Scientist: The binder covers a stretch of β-sheet and an adjoining loop on a PaaI family thioesterase from Hyphomonadaceae.

The target is: MTTSDQIQTLPSLTVETDSRASFTSDALDAGALCALSIRAMQAAAAALSGPASAQLVSISHDVTGKPFEGGSAAIDSRTDRQTRTLIFMGAELSSAAGLHIRSTAIFRLDAA

The starting minibinder, 70 residues long, is: SAEYYYQRVLRLIAEIKANAPEATTRMFLRHFRQVEDIYKRGLEDPEFMASAFKDLVEYAEEILEEAANN

Computed backbone of the complex, before any changes:
Amino acid sequence: MTTSDQIQTLPSLTVETDSRASFTSDALDAGALCALSIRAMQAAAAALSGPASAQLVSISHDVTGKPFEGGSAAIDSRTDRQTRTLIFMGAELSSAAGLHIRSTAIFRLDAA
Amino acid sequence: SAEYYYQRVLRLIAEIKANAPEATTRMFLRHFRQVEDIYKRGLEDPEFMASAFKDLVEYAEEILEEAANN
Repeated sequence: MTTSDQIQTLPSLTVETDSRASFTSDALDAGALCALSIRAMQAAAAALSGPASAQLVSISHDVTGKPFEGGSAAIDSRTDRQTRTLIFMGAELSSAAGLHIRSTAIFRLDAA
Repeated sequence: SAEYYYQRVLRLIAEIKANAPEATTRMFLRHFRQVEDIYKRGLEDPEFMASAFKDLVEYAEEILEEAANN
């Protein structure tokens, strides 16, 4: 019996490599997929920044409109460029159904 | 200053469009537009913006150097 309170939570990400995270979930809307993409990129940026903080300062998502109806998905990230003050990062979230979200992000690096 | 380096990036963009591969140009412009939006909206402090545009100048110069060597 389902309770009257239904809390929609995001699945936990499994970090598989420095550039790949994955999850398994029931169906998720585009907003949830964007949030997961950000979490994956933040984890990758934190690994790159080491003791310095990596603060997300810009995010853009292209939503393909392809629904995620459940199962497994992966977020593949890439570091487009790292400078003294910035990380430029992209990521793609996909499943067996194809690409769902393409993202680009800028992280500001501040010394610890 | 941030405005000084911003104007330098704008001039380098014209050279990138003329000399660099299309895919490289598109990627640089995507990153530039994000930094430009932060700047025009005043979302970050001026010292950070100067450093960010200075870094983009260096990035653009590397792109142009590679294009010239091919």

Colleague: Its second and third helices lie against that sheet. All the structures and binding outcomes we discuss are computed, not measured.

Scientist: Binder Q34 hydrogen-bonds to target S58 and T104, while binder D55 bonds to target T83 and T85 and pairs with R84. Do Q34→L and D55→Q push predicted affinity up or down?

Colleague: Up, by a lot. Leucine lies across target S58, I59, T104, A105 and I106, and glutamine keeps the bonds to T83 and T85. Burying leucine may help, though the substitutions aren't separated. This candidate becomes the parent sequence, our reference until something beats it.

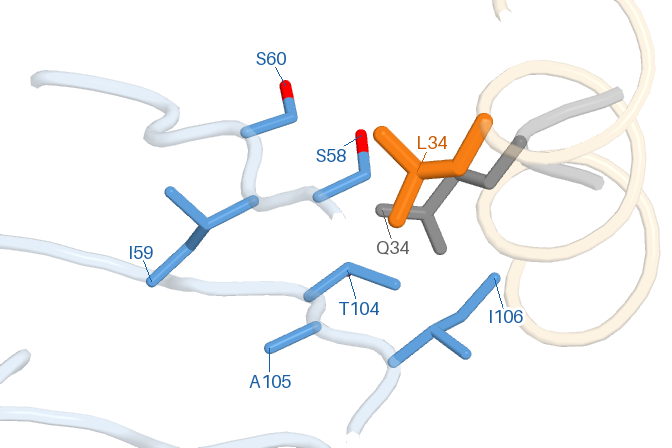
Q34→L beside target S58, I59, T104 and I106, with the old side chain gray, the new one orange and target residues blue. Here and below, any dashes link polar atoms that lie close in one sampled model; a bond that most other predictions lack is treated as absent in the text.

Scientist: Binder loop residue E44 forms a salt bridge with target R108, as binder E58 now does with target R81. Is it correct that E44→R with E58→D outperforms the parent sequence?

Colleague: Correct, predicted binding improves, and both carry forward. Arginine meets target V57 but sits near the like-charged R108, while aspartate only grazes target R81. These contacts don't readily explain the gain.

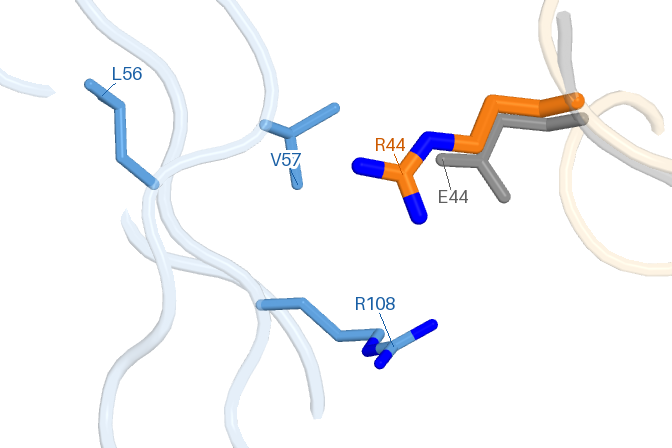
E44→R beside target L56, V57 and R108.

Scientist: In helix 2, binder H31 hydrogen-bonds to target D80 and touches F88, M89 and T104. With H31→F, would the modelled binder hold on more firmly?

Colleague: No, far less firmly. Phenylalanine keeps those neighbours but cannot donate a hydrogen bond, probably leaving the target's carboxylate short of a partner.

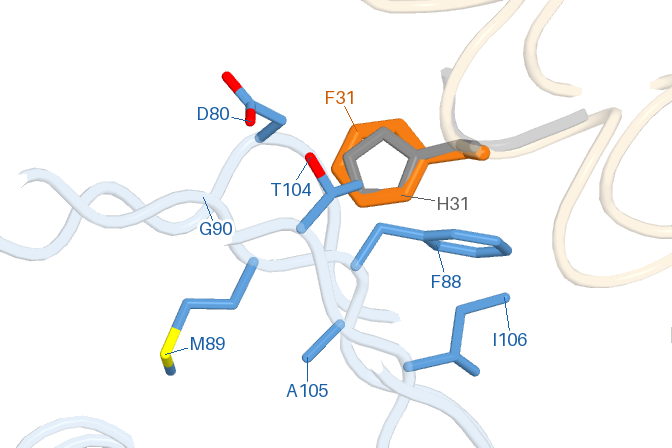
H31→F beside target D80, F88, M89 and T104.

Scientist: In helix 3, binder Q55 bonds to target T83 and T85, and binder Y59 to the backbone of target D80. Do Q55→D and Y59→L leave binding unchanged?

Colleague: No, predicted binding drops sharply. The bonds to target T85 and D80 disappear, though leucine still touches R81. Losing those bonds or the aromatic ring could be responsible.

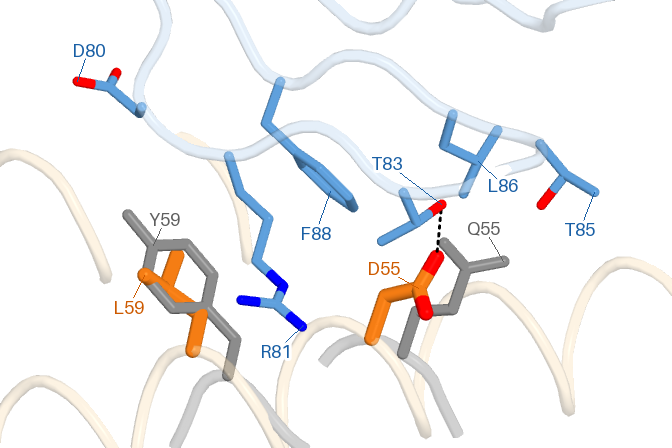
Q55→D and Y59→L beside target D80, R81, T83 and T85.

Scientist: Binder M27 rests against target D80, and binder F48 against target V57, L86 and R108. Which way do M27→A and F48→M move affinity?

Colleague: Far down, by prediction. Alanine hardly reaches target D80, and methionine retains only target V57. Both substitutions shrink the contact surface, which likely matters.

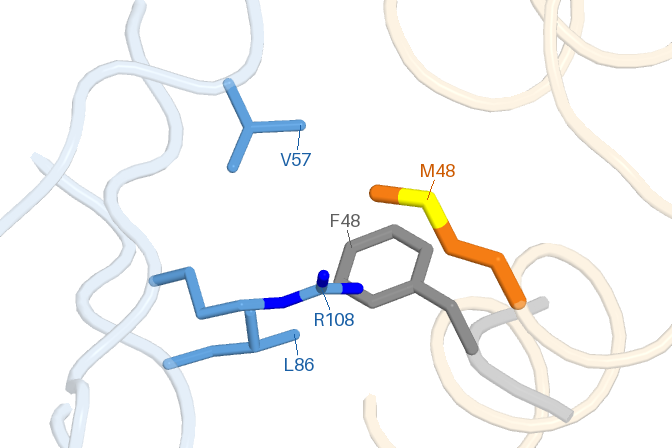
F48→M beside target V57, L86 and R108.

Scientist: Returning to binder H31 and its bond to target D80, is it fair to say H31→M beats the parent sequence?

Colleague: No, it is predicted to underperform badly. Methionine touches target D80 and F88 without the hydrogen bond, again suggesting that nonpolar contact is insufficient here.

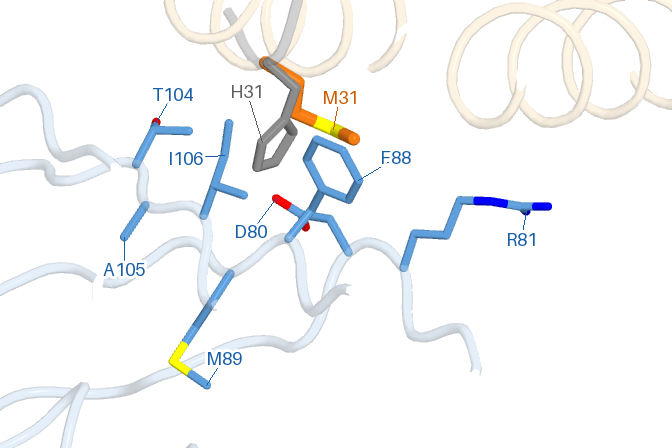
H31→M beside target D80, F88, M89 and T104.

Scientist: Binder L34 spans the target strands carrying S58 and I106, while binder S51 brushes target T85. Would L34→K with S51→M give a firmer hold?

Colleague: No, a much weaker one is expected. This candidate has no reliable placement, so its contacts are unknown. Burying lysine's charge is one plausible cost.

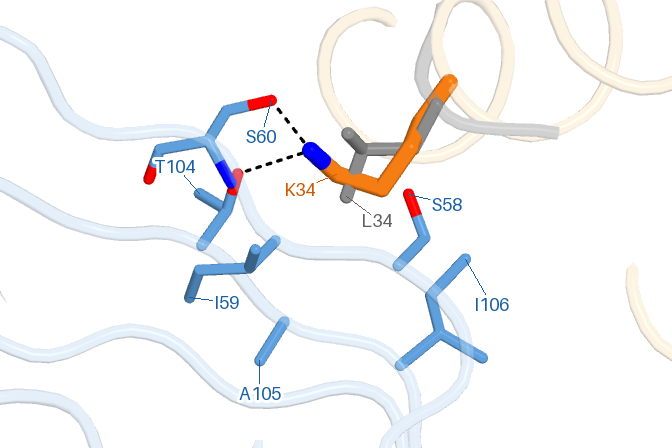
L34→K beside target S58, S60, T104 and I106.

Scientist: Binder I38, in helix 2, touches target S58. Does I38→Y leave binding as it is?

Colleague: No, computed binding falls steeply. The binder's position becomes uncertain, so I can only guess that the ring is too bulky.

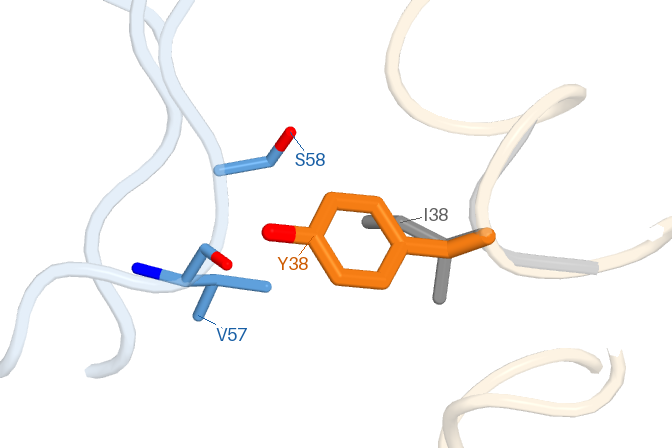
I38→Y, overlaid on the parent sequence's pose, beside target V57 and S58.

Scientist: Binder Y59 bonds to the backbone of target D80 and leans on R81. What's your view of Y59→W: affinity up or down?

Colleague: Up, in the prediction, and W59 joins the parent sequence. Tryptophan loses the hydrogen bond but contacts target D80, R81 and F88. Its broader ring apparently more than compensates.

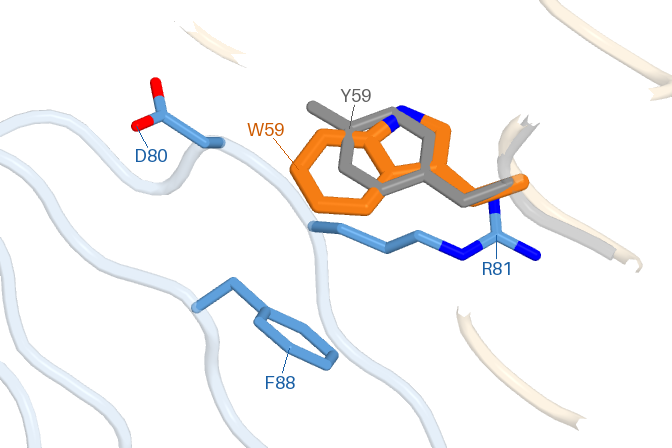
Y59→W beside target D80, R81 and F88.

Scientist: Binder A52 just reaches target L86, and binder E62 pairs with target R81. Does the candidate with A52→S and E62→M outperform the parent sequence?

Colleague: No, its predicted binding is far poorer, with no dependable arrangement to inspect. Methionine cannot form the salt bridge, and serine may suit a leucine neighbour less well; either might contribute.

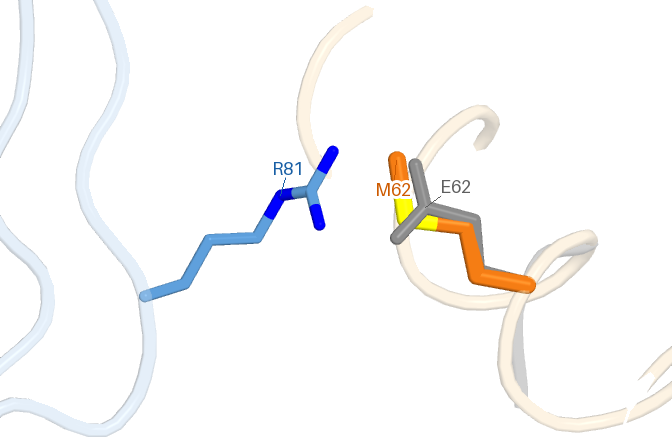
E62→M, overlaid on the parent sequence's pose, beside target R81.

Scientist: Binder M27 and W59 both touch target D80, with the tryptophan also covering R81 and F88. Would M27→R and W59→Y tighten the hold?

Colleague: No, the modelled hold loosens. Arginine lies against the like-charged target R78, and tyrosine keeps only target R81. The smaller ring probably costs something, as the earlier comparison suggests, and repulsion may add to it.

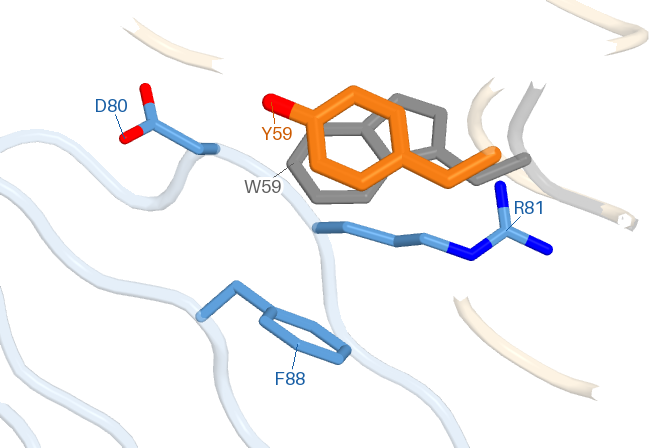
W59→Y beside target D80, R81 and F88.

Scientist: Binder H31 still bonds to target D80. Does H31→Y leave binding unchanged?

Colleague: Yes, predicted binding is about the same, and histidine stays. Tyrosine preserves that bond and adds others to the backbone of target M89 and G90, without evident benefit. The contrast with phenylalanine and methionine suggests this position needs a hydrogen-bond donor.

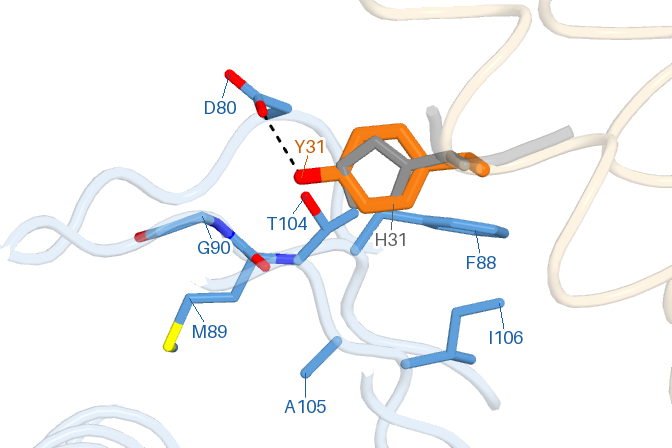
H31→Y beside target D80, F88, M89 and G90.

Scientist: Binder V35 skims target F88 and I106, while binder F48 sits against target V57, L86 and R108. Do V35→Y and F48→Y raise or lower affinity?

Colleague: They lower computed affinity greatly. Binder Y35 engages target L86, F88 and I106, but binder Y48 scarcely meets phenylalanine's former partners, and binder I38 leaves target S58. The added bulk may disturb the fit.

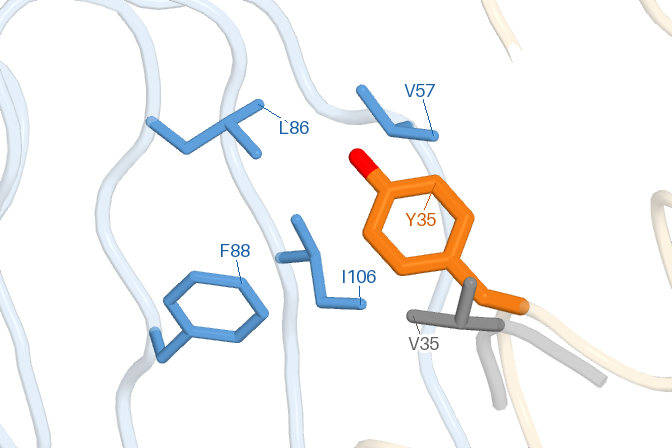
V35→Y beside target L86, F88 and I106.

Scientist: Binder L34 bridges two target strands, and binder E62 pairs with target R81. Is it correct that L34→Y with E62→D surpasses the parent sequence?

Colleague: Incorrect; it is predicted to fall far short. Aspartate keeps the salt bridge. Tyrosine bonds to the backbone of target I59 but loses T104, A105 and I106, a plausible cause, although it isn't tested alone.

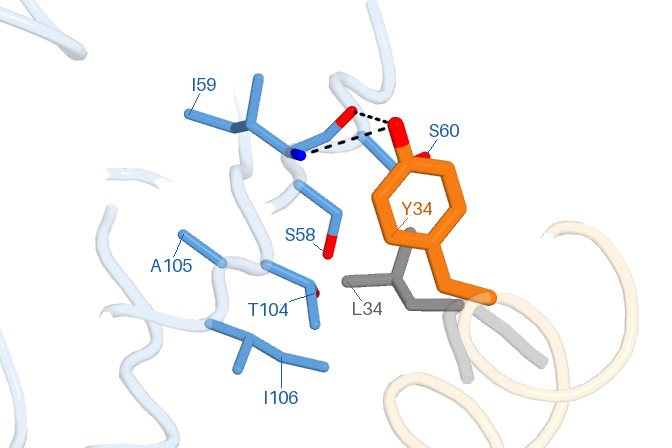
L34→Y beside target I59, T104, A105 and I106.

Scientist: Take that same strand-bridging binder L34, plus binder L56, which contacts target F88. With L34→F and L56→D, would the binder grip more firmly?

Colleague: No, the expected grip is far weaker, and no trustworthy placement emerges. Phenylalanine might crowd the sheet, or aspartate might bury a charge against the target's ring.

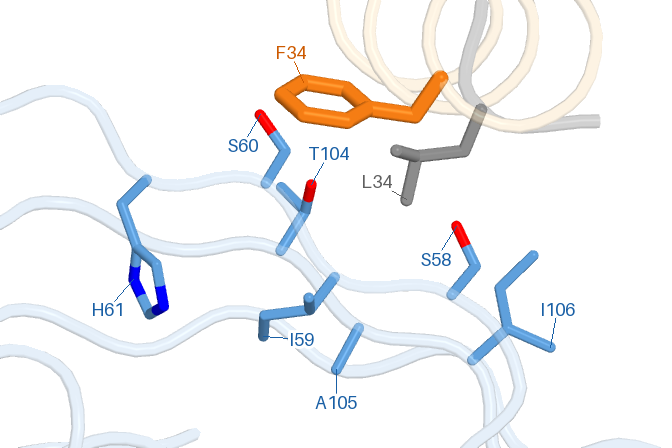
L34→F beside target S58, S60, T104 and I106.

Scientist: Binder M27 touches target D80, and binder A52 lightly meets target L86. Is binding unaffected by M27→Y with A52→K?

Colleague: No, predicted binding declines heavily. The geometry is unresolved, though both larger side chains could crowd the interface.

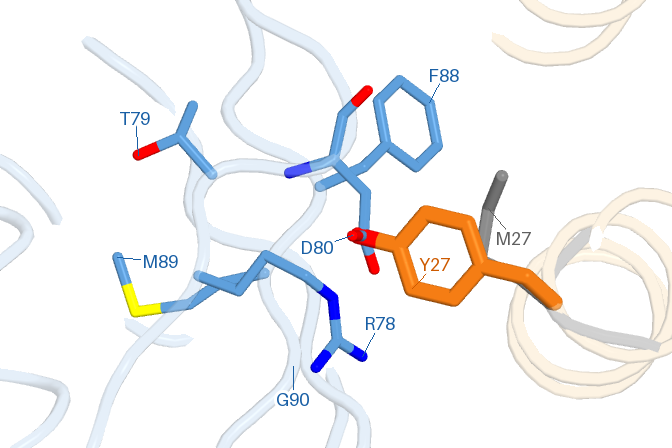
M27→Y, overlaid on the parent sequence's pose, beside target R78, D80 and F88.

Scientist: Binder R44 sits near target R108, and binder W59 covers target D80, R81 and F88. Do R44→A and W59→Y send affinity up or down?

Colleague: Far down, as computed. Alanine makes no lasting contact, and tyrosine regains the backbone bond to target D80 but loses F88. Losing tryptophan probably contributes; the contacts don't show why removing arginine would hurt.

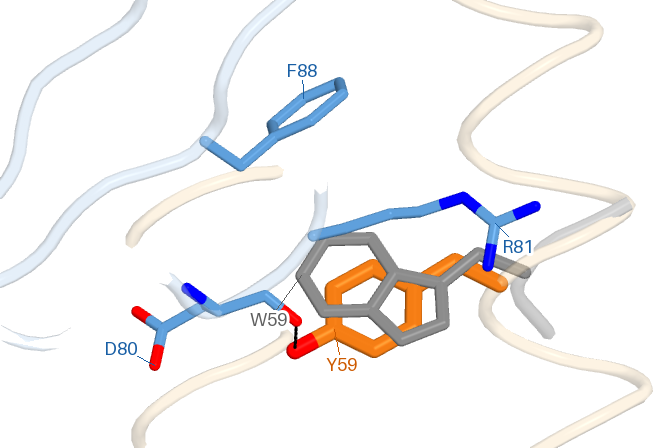
W59→Y beside target D80, R81 and F88.

Scientist: Which candidate comes out best overall?

Colleague: The one carrying Q34→L, E44→R, D55→Q, E58→D and Y59→W. It is predicted to bind far better than the start, with a confidently modelled interface.

Its sequence is: SAEYYYQRVLRLIAEIKANAPEATTRMFLRHFRLVEDIYKRGLRDPEFMASAFKQLVDWAEEILEEAANN

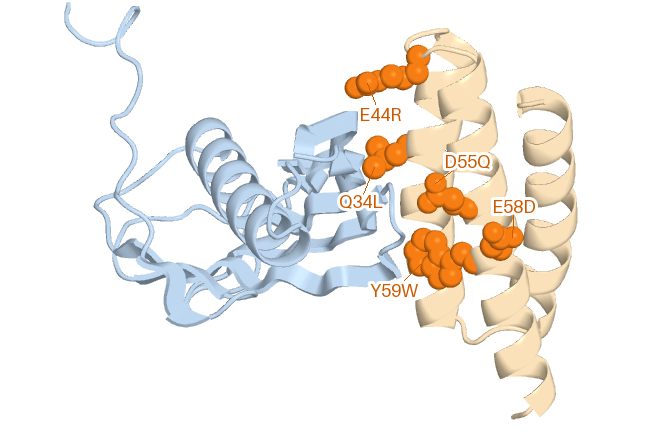
The final complex, with the target pale blue, the binder pale orange and side chains that differ from the start as orange spheres.

Scientist: So what does this target want from a binder?

Colleague: On binder helix 2, the predictions favor leucine at 34 spanning two strands, histidine or tyrosine at 31 donating a hydrogen bond to target D80, and isoleucine over tyrosine at 38. On helix 3, they favor tryptophan at 59 against target D80, R81 and F88, phenylalanine at 48 against target V57 and L86, and glutamine at 55 bonding to the target's loop threonines. They also support retaining binder M27, R44, A52, L56 and E62. Only positions 31, 38 and 59 are varied alone, so the other preferences are less certain.

The predictions argue against removing the donor at binder position 31 and, more tentatively, against charges at 34 or 56 and bulky rings at 34, 35 or 38. On this sheet, a side chain's fit seems to matter more than an additional hydrogen bond.